The starting design is a nanobody modelled against PqqD, an actinomycete peptide chaperone in pyrroloquinoline quinone biosynthesis.

Target: MDSTDRPRLARHVRMTFCRTRQRHILQRPETVVVLNGSGADILALCDGRHTVAEIVAELGARYGTVPGDEVRRFLTRLVARRCVELTHG

Starting nanobody: EVQLAESGGGLVEPGGSLRLSCAASGRYFSFYEFGWGRQAPGKQRELVATISSGGITDYVDSVKGRFTISRDNAKNTVYLQMNSLKPEDTAVYYCNADLTLLGDDERSSWGQGTQVTVSS

The two are predicted to dock like this:
């Protein structure tokens, strides 16, 4: 994953809050992916316009020091699951 | 990599109170979710209290109203205030630091624990 990539949710994926789980989830036609911690905050910035570098910087303004490698790990795993799509900046 | 050091355990009478502290090292304190787990002899460790990065708390029913988890991001410290202690609260208490962002990709760490004994 390149820091200039611009992630966004895939078109058939929705992020919603699941009251039963008390967690945000990503809904796909046949599966659900559960988000923990700041995962929903990261994905809220994945609008196809922010680069990965800009997402990490924006999270840093909110959280102070942010583990950029964990953010990239999270997004990379979601790309592999076809929940997130990338465009090159 | 976070390192966790618990303190504040000890021997207390039923009905008494203790305050546990967890000093967390590392640069990412504000990004972590934290919790307290406990393990009584012969039992599995159970999380009893959690606090999100945004300060939202959750508790298991057996401690609701008696235990309060809090965090101080300026001091990199997590607390567990334990009131109205009962003999069944006797356990080793562990601090948990959780960086998990996907539910099936666990990224959490536990401290070495501090003993709490409630004598009857």
């Amino acid at each position: 994953m390149d820091s200039t990539d611009r992630p966004r949710l895939a078109r058939h994926v929705r992020m919603t809050f699941c009251r039963t789980r008390q967690r945000h989830i990503l809904q796909r036609p046949e599966t659900v992916v559960v988000l923990n911690g700041s995962g929903a905050d990261i994905l809220a910035l994945c609008d196809g316009r922010h680069t990965v570098a800009e997402i990490v910087a924006e999270l840093g303004a909110r959280y102070g020091t942010v583990p950029g490698d964990e953010v990239r790990r999270f997004l990379t795993r979601l790309v592999a699951r076809r929940c997130v799509e990338l465009t090159h900046g | 990599e976070v390192q966790l050091a618990e303190s504040g355990g000890g021997l207390v009478e039923p009905g008494g109170s203790l305050r546990l502290s967890c000093a967390a090292s590392g640069r990412y304190f504000s990004f972590y979710e934290f919790g307290w787990g406990r393990q009584a002899p012969g039992k599995q460790r159970e999380l009893v209290a959690t606090i999100s990065s945004g300060g939202i708390t959750d508790y298991v029913d057996s401690v609701k109203g008696r235990f309060t988890i809090s965090r101080d991001n300026a001091k990199n410290t997590v607390y567990l205030q334990m009131n109205s202690l009962k003999p069944e609260d006797t356990a080793v208490y562990y601090c948990n630091a959780d960086l998990t962002l996907l539910g099936d990709d666990e990224r959490s760490s536990w401290g070495q624990g501090t003993q709490v004994t409630v004598s009857s």

Numbering is sequential along each chain, not an antibody scheme. The nanobody's CDR1 loop rests on the target's Tyr63 and Thr65–Pro67 loop. CDR3 forms backbone hydrogen bonds with target Val34 and Asn36, sets two leucines against target Phe74, and pairs acidic residues with target arginines. All structures and outcomes here are computer predictions, not laboratory measurements.

Every swap is in the binder, and each design is built on, and compared with, the running best.

## Design 1: positions 27 and 28

Arg27Glu reverses a charge beside target Thr65, and Tyr28Trp enlarges a ring lying along target Thr65, Val66 and Pro67. Predicted binding is far weaker. No reliable placement emerges, so the structure cannot say which swap is responsible.

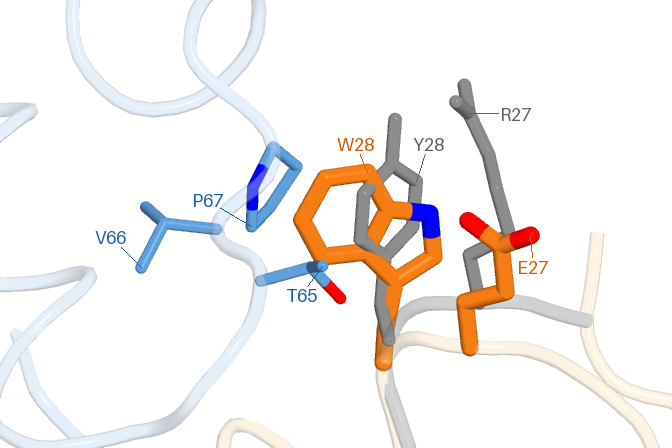
Tyr28Trp and Arg27Glu near target Thr65, Val66 and Pro67, with old side chains gray, new ones orange and target residues blue. Each close-up shows one of several predicted models, with close polar atoms joined by dashes; the description keeps to bonds found in a majority of the models.

## Design 2: positions 27, 31 and 105

Arg27Lys keeps the charge beside target Thr65. Phe31Ser removes a ring touching target Ser38, Tyr63, Val66 and Pro67, and Asp105Tyr replaces the partner of target Arg73 and Arg77. The swaps are predicted to be very harmful. The pose is uncertain, but losing both nonpolar surface and salt bridges is a plausible cause.

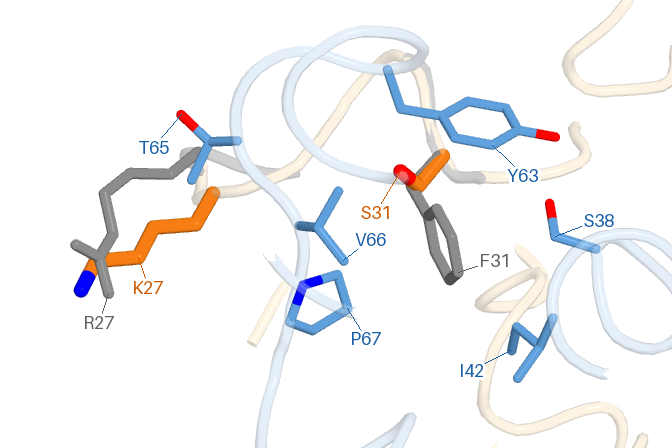
Phe31Ser and Arg27Lys, laid onto the earlier pose, near target Ser38, Tyr63 and Thr65.

## Design 3: positions 28, 31 and 105

Tyr28Gly strips a ring from the target's Thr65–Pro67 loop, Phe31Tyr adds a hydroxyl to the ring beside target Tyr63, and Asp105Asn neutralizes a salt-bridging acid. By the model, this design is much less likely to bind. Without a dependable pose, the three effects cannot be separated.

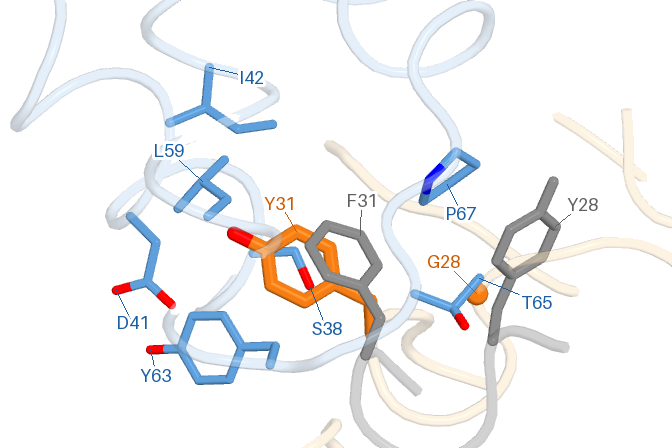
Phe31Tyr and Tyr28Gly near target Ser38, Tyr63, Thr65 and Pro67.

## Design 4: positions 53, 102 and 105

Ser53Ala changes a residue grazing target Ser38 and Tyr63. Leu102Ile reshapes one touching target Phe74, Arg77 and Leu78, and Asp105Ile removes the acid facing the target's arginines. A weaker binder is expected. Ala53 meets target Tyr63, but Ile102 keeps only Phe74 and Ile105 has no lasting contact, losses that probably outweigh the gains.

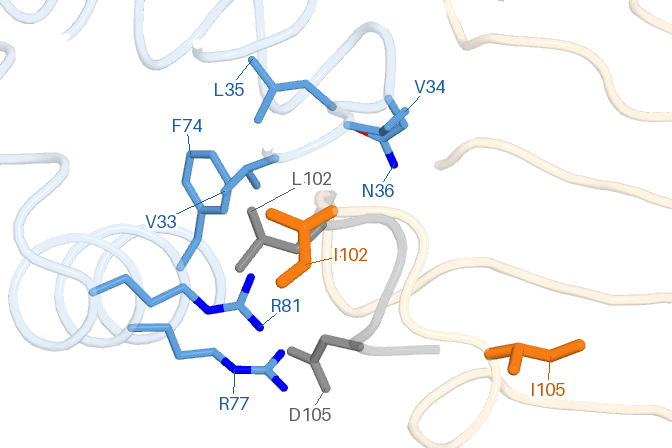
Leu102Ile and Asp105Ile near target Phe74, Arg77 and Arg81.

## Design 5: positions 31, 33 and 99

Phe31Gln and Leu99Asp put polar groups where nonpolar ones touch target Pro67, while Glu33Asp shortens a residue skimming target Gly37. Predicted binding is much weaker, and the placement is unreliable. Lost nonpolar contact may contribute, as may Asp99's charge, since Leu99 borders target Glu70.

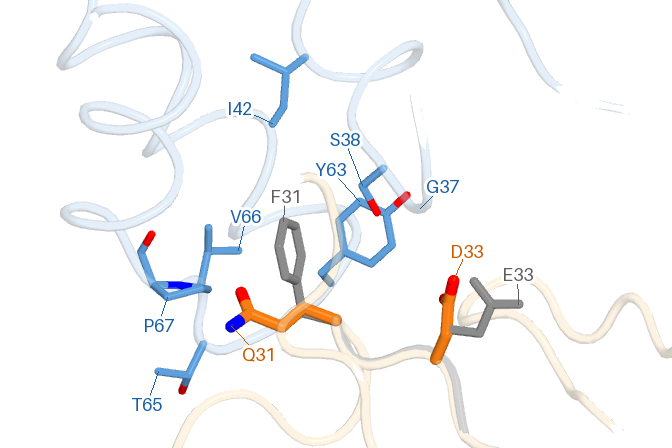
Phe31Gln and Glu33Asp, laid onto the earlier pose, near target Gly37, Ser38 and Tyr63.

## Design 6: positions 28 and 102

Tyr28Val shrinks the residue on the target's Thr65–Pro67 loop, and Leu102Met makes the one against target Phe74 more flexible. The pair is predicted to be harmful. Met102 keeps leucine's contacts and adds target Val33, but Val28 and the binder's Arg27 both let go of the loop, the likelier source of the loss.

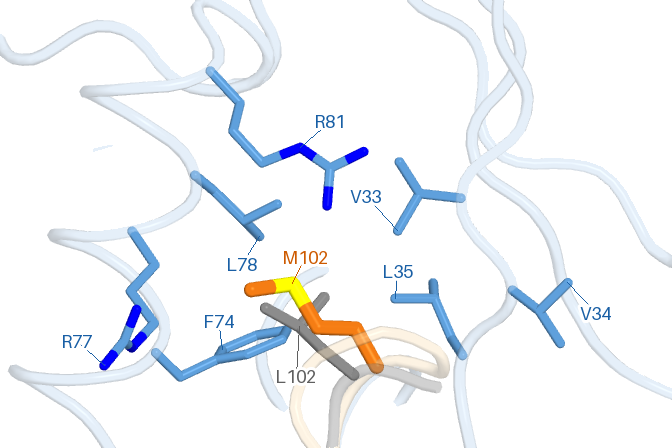
Leu102Met near target Val33, Phe74, Arg77 and Leu78.

## Design 7: positions 58 and 103

Asp58Asn neutralizes a residue with no regular target contact. Gly103Ala adds a methyl where the backbone hydrogen-bonds to target Val34. Predicted binding is stronger, and both swaps enter the running best. Ala103 keeps the bond and now nestles against Val34, while Asn58 stays clear. The methyl may add contact and stiffen the loop, though neither swap is tested alone.

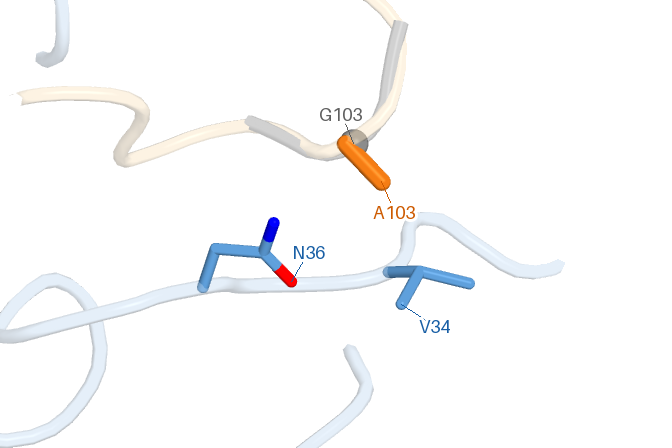
Gly103Ala beside target Val34 and Asn36.

## Design 8: positions 32, 100 and 101

Tyr32Leu changes a residue off the interface, and Thr100Asp one touching target Asn36. Leu101Phe enlarges a side chain among target Ser38, Gly39, Ile42 and Phe74. This design is expected to be a stronger binder and becomes the running best.

Phe101 retains the backbone bond to target Asn36 and reaches Glu70 and Val71. Asp100 makes a backbone-mediated hydrogen bond with target Arg77, and Leu32 brushes Ser38. The binder's Phe31 also gains target Ile42 and Leu59. Fuller nonpolar packing plausibly offsets the lost salt bridge from binder Asp104 to target Arg81.

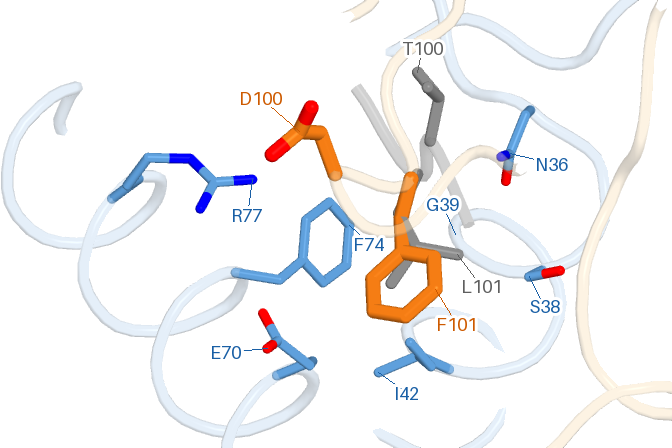
Leu101Phe and Thr100Asp near target Asn36, Ile42, Phe74 and Arg77.

## Design 9: positions 27, 28 and 99

Arg27Ile and Tyr28Ile replace two residues on the target's Thr65–Pro67 loop, and Leu99Tyr enlarges one just reaching target Glu70. The model makes this design less likely to bind. Ile28 keeps the loop contacts and Tyr99 meets target Pro67 and Glu70, but Ile27 loses Thr65. These modest changes offer only a partial explanation.

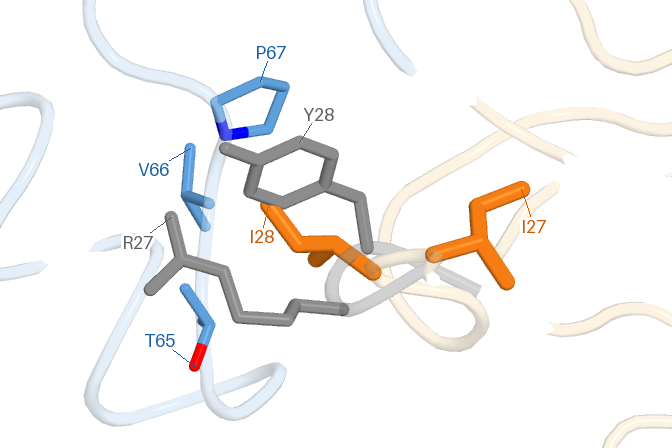
Tyr28Ile and Arg27Ile beside target Thr65, Val66 and Pro67.

## Design 10: positions 50, 53 and 103

Thr50Phe and Ser53Trp replace small residues hydrogen-bonded to target Arg23 and Tyr63, respectively. Ala103Asp adds charge against target Arg23 and Val34. Predicted binding is far weaker. Phe50 loses its hydrogen bond, yet Trp53 spreads across target Ser38, Asp41, Leu59 and Tyr63, and Asp103 forms a salt bridge with Arg23. The contacts do not explain so large a drop.

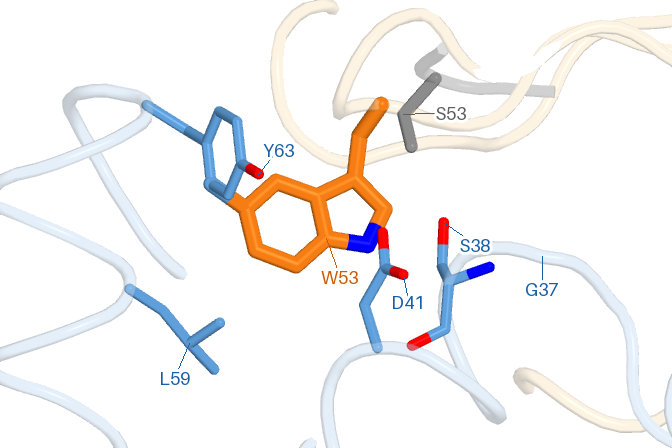
Ser53Trp among target Ser38, Asp41, Leu59 and Tyr63.

## Design 11: positions 30, 54 and 105

Ser30Gly trims a residue grazing target Tyr63, Gly54Lys adds a charge where there is no stable contact, and Asp105Glu lengthens an acid that now hardly reaches target Arg81. The set is predicted to be helpful, and all three swaps carry forward.

Lys54 forms a salt bridge with target Asp41, and Glu105 with both Arg77 and Arg81, while Gly30 still skims Tyr63. Long side chains reaching opposite charges probably account for the gain.

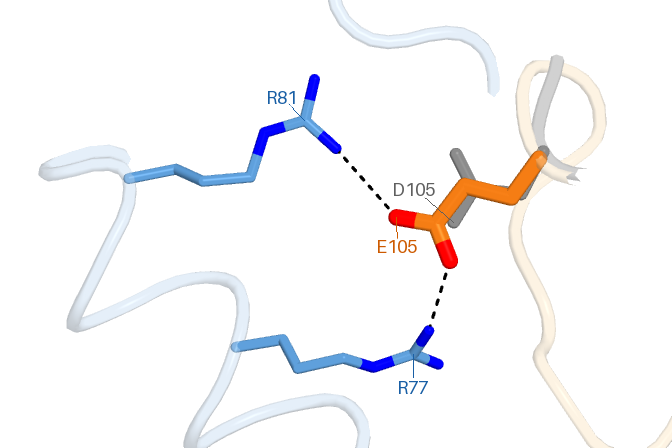
Asp105Glu facing target Arg77 and Arg81.

## Design 12: positions 27, 98 and 100

Arg27Gln alters the contact with target Thr65. Asp98Ser and Asp100His replace acids hydrogen-bonded to target Asn36 and Arg77, respectively. A much weaker binder is expected. Gln27 and Ser98 scarcely reach their partners, His100's backbone-mediated bond goes to Asn36 instead, and the binder's Glu33 loses target Asn36 and Gly37. The polar network around Asn36 appears disrupted.

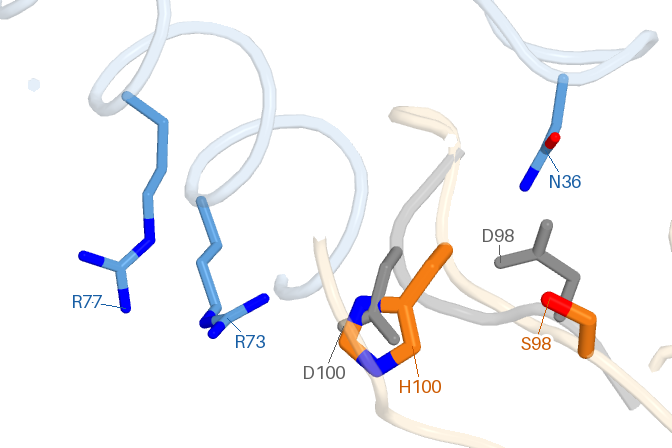
Asp100His and Asp98Ser near target Asn36, Arg73 and Arg77.

## Design 13: positions 28 and 53

Tyr28Arg replaces the ring on the target's Thr65–Pro67 loop, and Ser53Thr adds a methyl beside target Tyr63. These swaps are predicted to be very harmful. Arg28 holds only Thr65, perhaps because a flexible, charged chain covers valine and proline poorly. Thr53 keeps Tyr63, but the binder's Thr50 loses its bond to target Arg23.

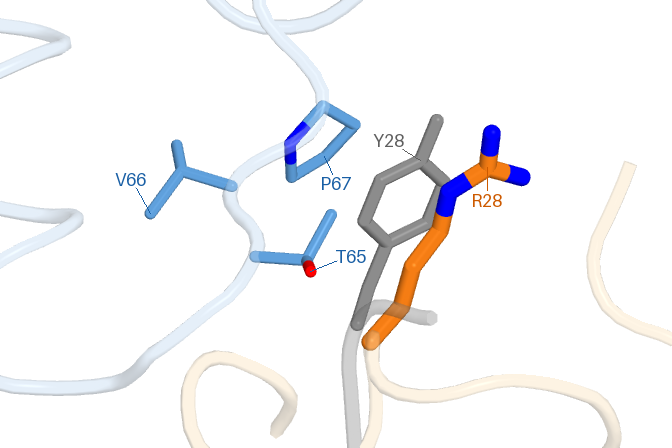
Tyr28Arg beside target Thr65, Val66 and Pro67.

## Design 14: positions 31 and 105

Phe31Trp enlarges the ring among target Ser38, Ile42, Leu59, Tyr63, Val66 and Pro67. Glu105Asp shortens the acid bridging target Arg77 and Arg81. Predicted binding is much weaker. Trp31 gains a hydrogen bond to the target's Thr65 backbone but loses Ile42 and the bond to Ser38, and Asp105 loses both bridges. One side chain may be too bulky and the other too short.

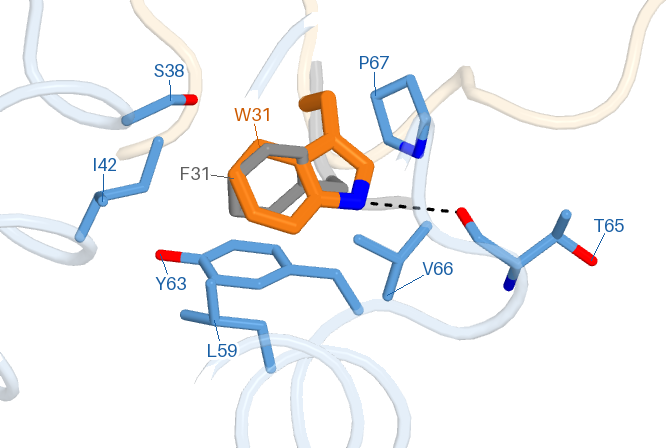
Phe31Trp among target Ser38, Ile42, Leu59 and Tyr63.

## Design 15: positions 28, 98 and 101

Tyr28Leu removes the ring from the target's Thr65–Pro67 loop, Asp98Glu lengthens the partner of target Asn36, and Phe101Tyr adds a hydroxyl near target Ile42, Val71 and Phe74. This design is far less likely to bind, by the model, and has no trustworthy pose. A hydroxyl may suit that nonpolar patch poorly, but the cause is unresolved.

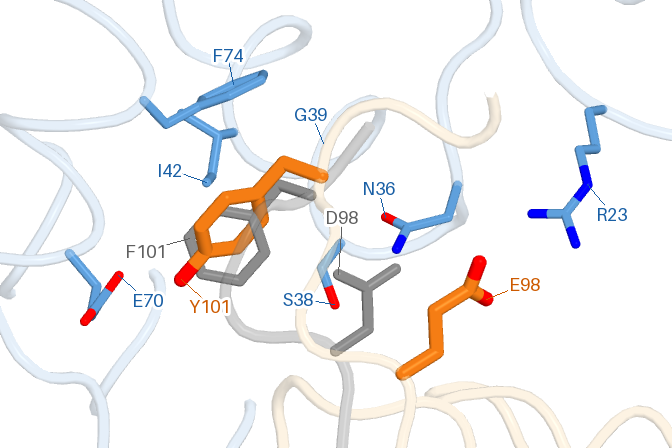
Phe101Tyr and Asp98Glu near target Asn36, Ile42 and Phe74.

## Design 16: positions 32, 53 and 102

Leu32Gly removes a side chain skimming target Ser38 and Pro67, Ser53Asn enlarges one beside Tyr63, and Leu102Asp puts charge against Phe74. The combination is predicted to be very harmful. Asn53 bonds to target Asp41 and Asp102 bridges Arg77 and Arg81, but the binder's Arg27 and Tyr28 slip off Thr65. That shift, or the cost of shielding an acid from water, may outweigh the new bonds.

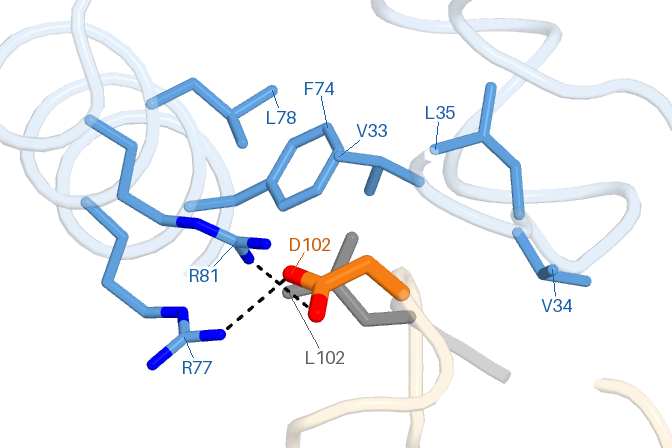
Leu102Asp near target Val33, Phe74, Arg77 and Arg81.

## Design 17: positions 32, 53 and 99

Leu32Arg adds charge near target Ser38 and Pro67. Ser53Gly removes a side chain touching target Tyr63, and Leu99Asn makes the one against Pro67 and Glu70 polar. Predicted binding is weaker. Arg32 pairs with target Glu70, but Gly53 and Asn99 make only glancing contact, and the binder's Phe101 loses target Val71. One salt bridge seemingly cannot replace that packing.

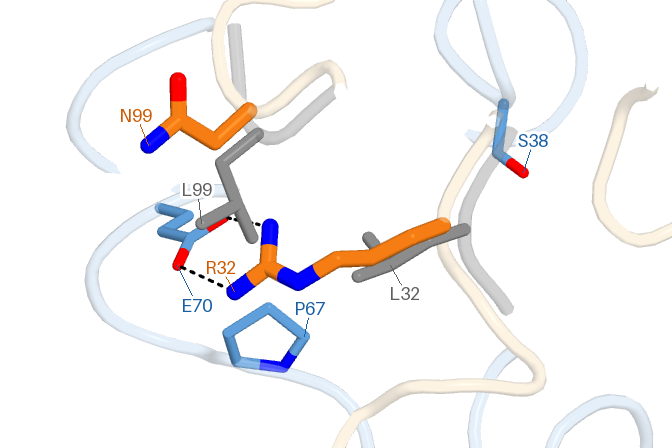
Leu99Asn and Leu32Arg near target Ser38, Pro67 and Glu70.

## Design 18: positions 31, 50 and 53

Phe31Asn replaces the ring among target Ile42, Leu59 and Tyr63, Thr50Glu changes a hydrogen-bond partner of Arg23, and Ser53Ile adds bulk beside Tyr63. The result is expected to be a far weaker binder. Its placement is uncertain, though a small amide in a largely nonpolar site is one suspect.

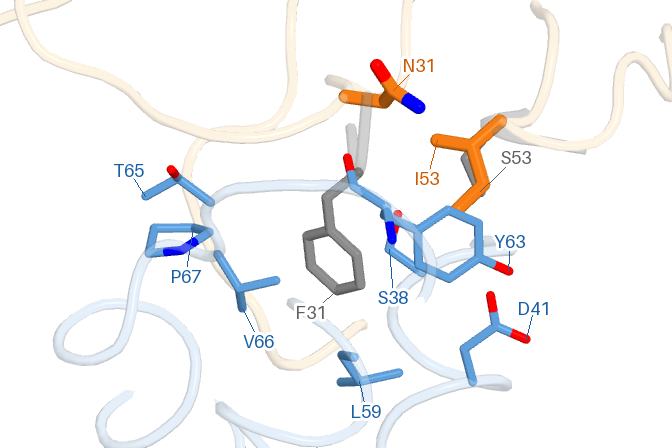
Phe31Asn and Ser53Ile, laid onto the earlier pose, near target Ser38, Leu59 and Tyr63.

## Design 19: positions 31, 50 and 98

Phe31Ile exchanges that same ring for a branched chain, while Thr50Ser and Asp98Ser alter the partners of target Arg23 and Asn36. By the model, binding is much less likely. Ile31 loses target Ile42, Leu59 and Pro67, and neither serine holds a contact. All three side chains may be too small to fill their roles.

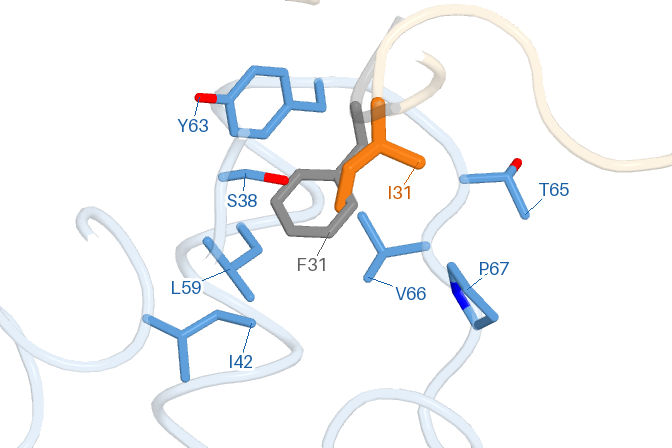
Phe31Ile among target Ser38, Ile42, Tyr63 and Val66.

## The overall best and its lessons

Design 11 is the best overall, with a confidently modelled interface and far stronger predicted binding than the start. It carries Ser30Gly, Tyr32Leu, Gly54Lys, Asp58Asn, Thr100Asp, Leu101Phe, Gly103Ala and Asp105Glu.

Final nanobody: EVQLAESGGGLVEPGGSLRLSCAASGRYFGFLEFGWGRQAPGKQRELVATISSKGITNYVDSVKGRFTISRDNAKNTVYLQMNSLKPEDTAVYYCNADLDFLADEERSSWGQGTQVTVSS

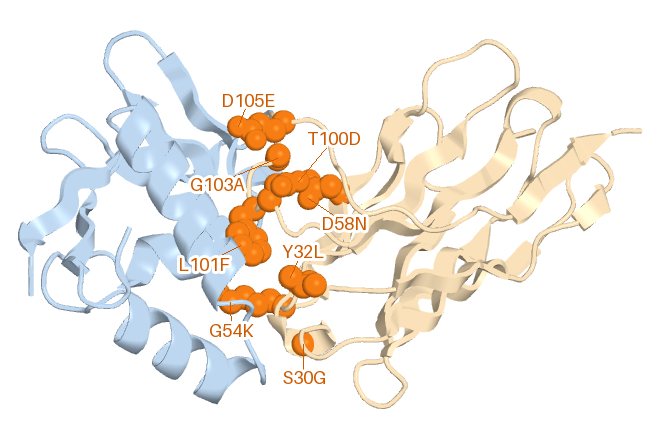
The final complex, with the target pale blue, the binder pale orange and side chains that differ from the start as orange spheres.

Because swaps always come in groups, individual preferences remain inferences. The predictions favor three rings on the binder: Tyr28 along the target's Thr65–Pro67 loop, Phe31 among target Ile42, Leu59 and Tyr63, and Phe101 against target Ile42, Val71 and Phe74. Leucines at binder positions 99 and 102 extend this packing, while small Ser53 and Ala103 suit target Tyr63 and Val34.

Around these, the predictions favor matched polar partners: binder Glu33 and Thr50 for target Arg23, Asp98 for Asn36, Lys54 for Asp41, and Glu105 for Arg77 and Arg81. The backbone bonds from binder positions 101 and 103 to target Asn36 and Val34 persist through every improvement.

They argue against replacing the binder's Tyr28 or Phe31, even with similar rings, shortening Glu105, or trading nonpolar packing for an extra salt bridge.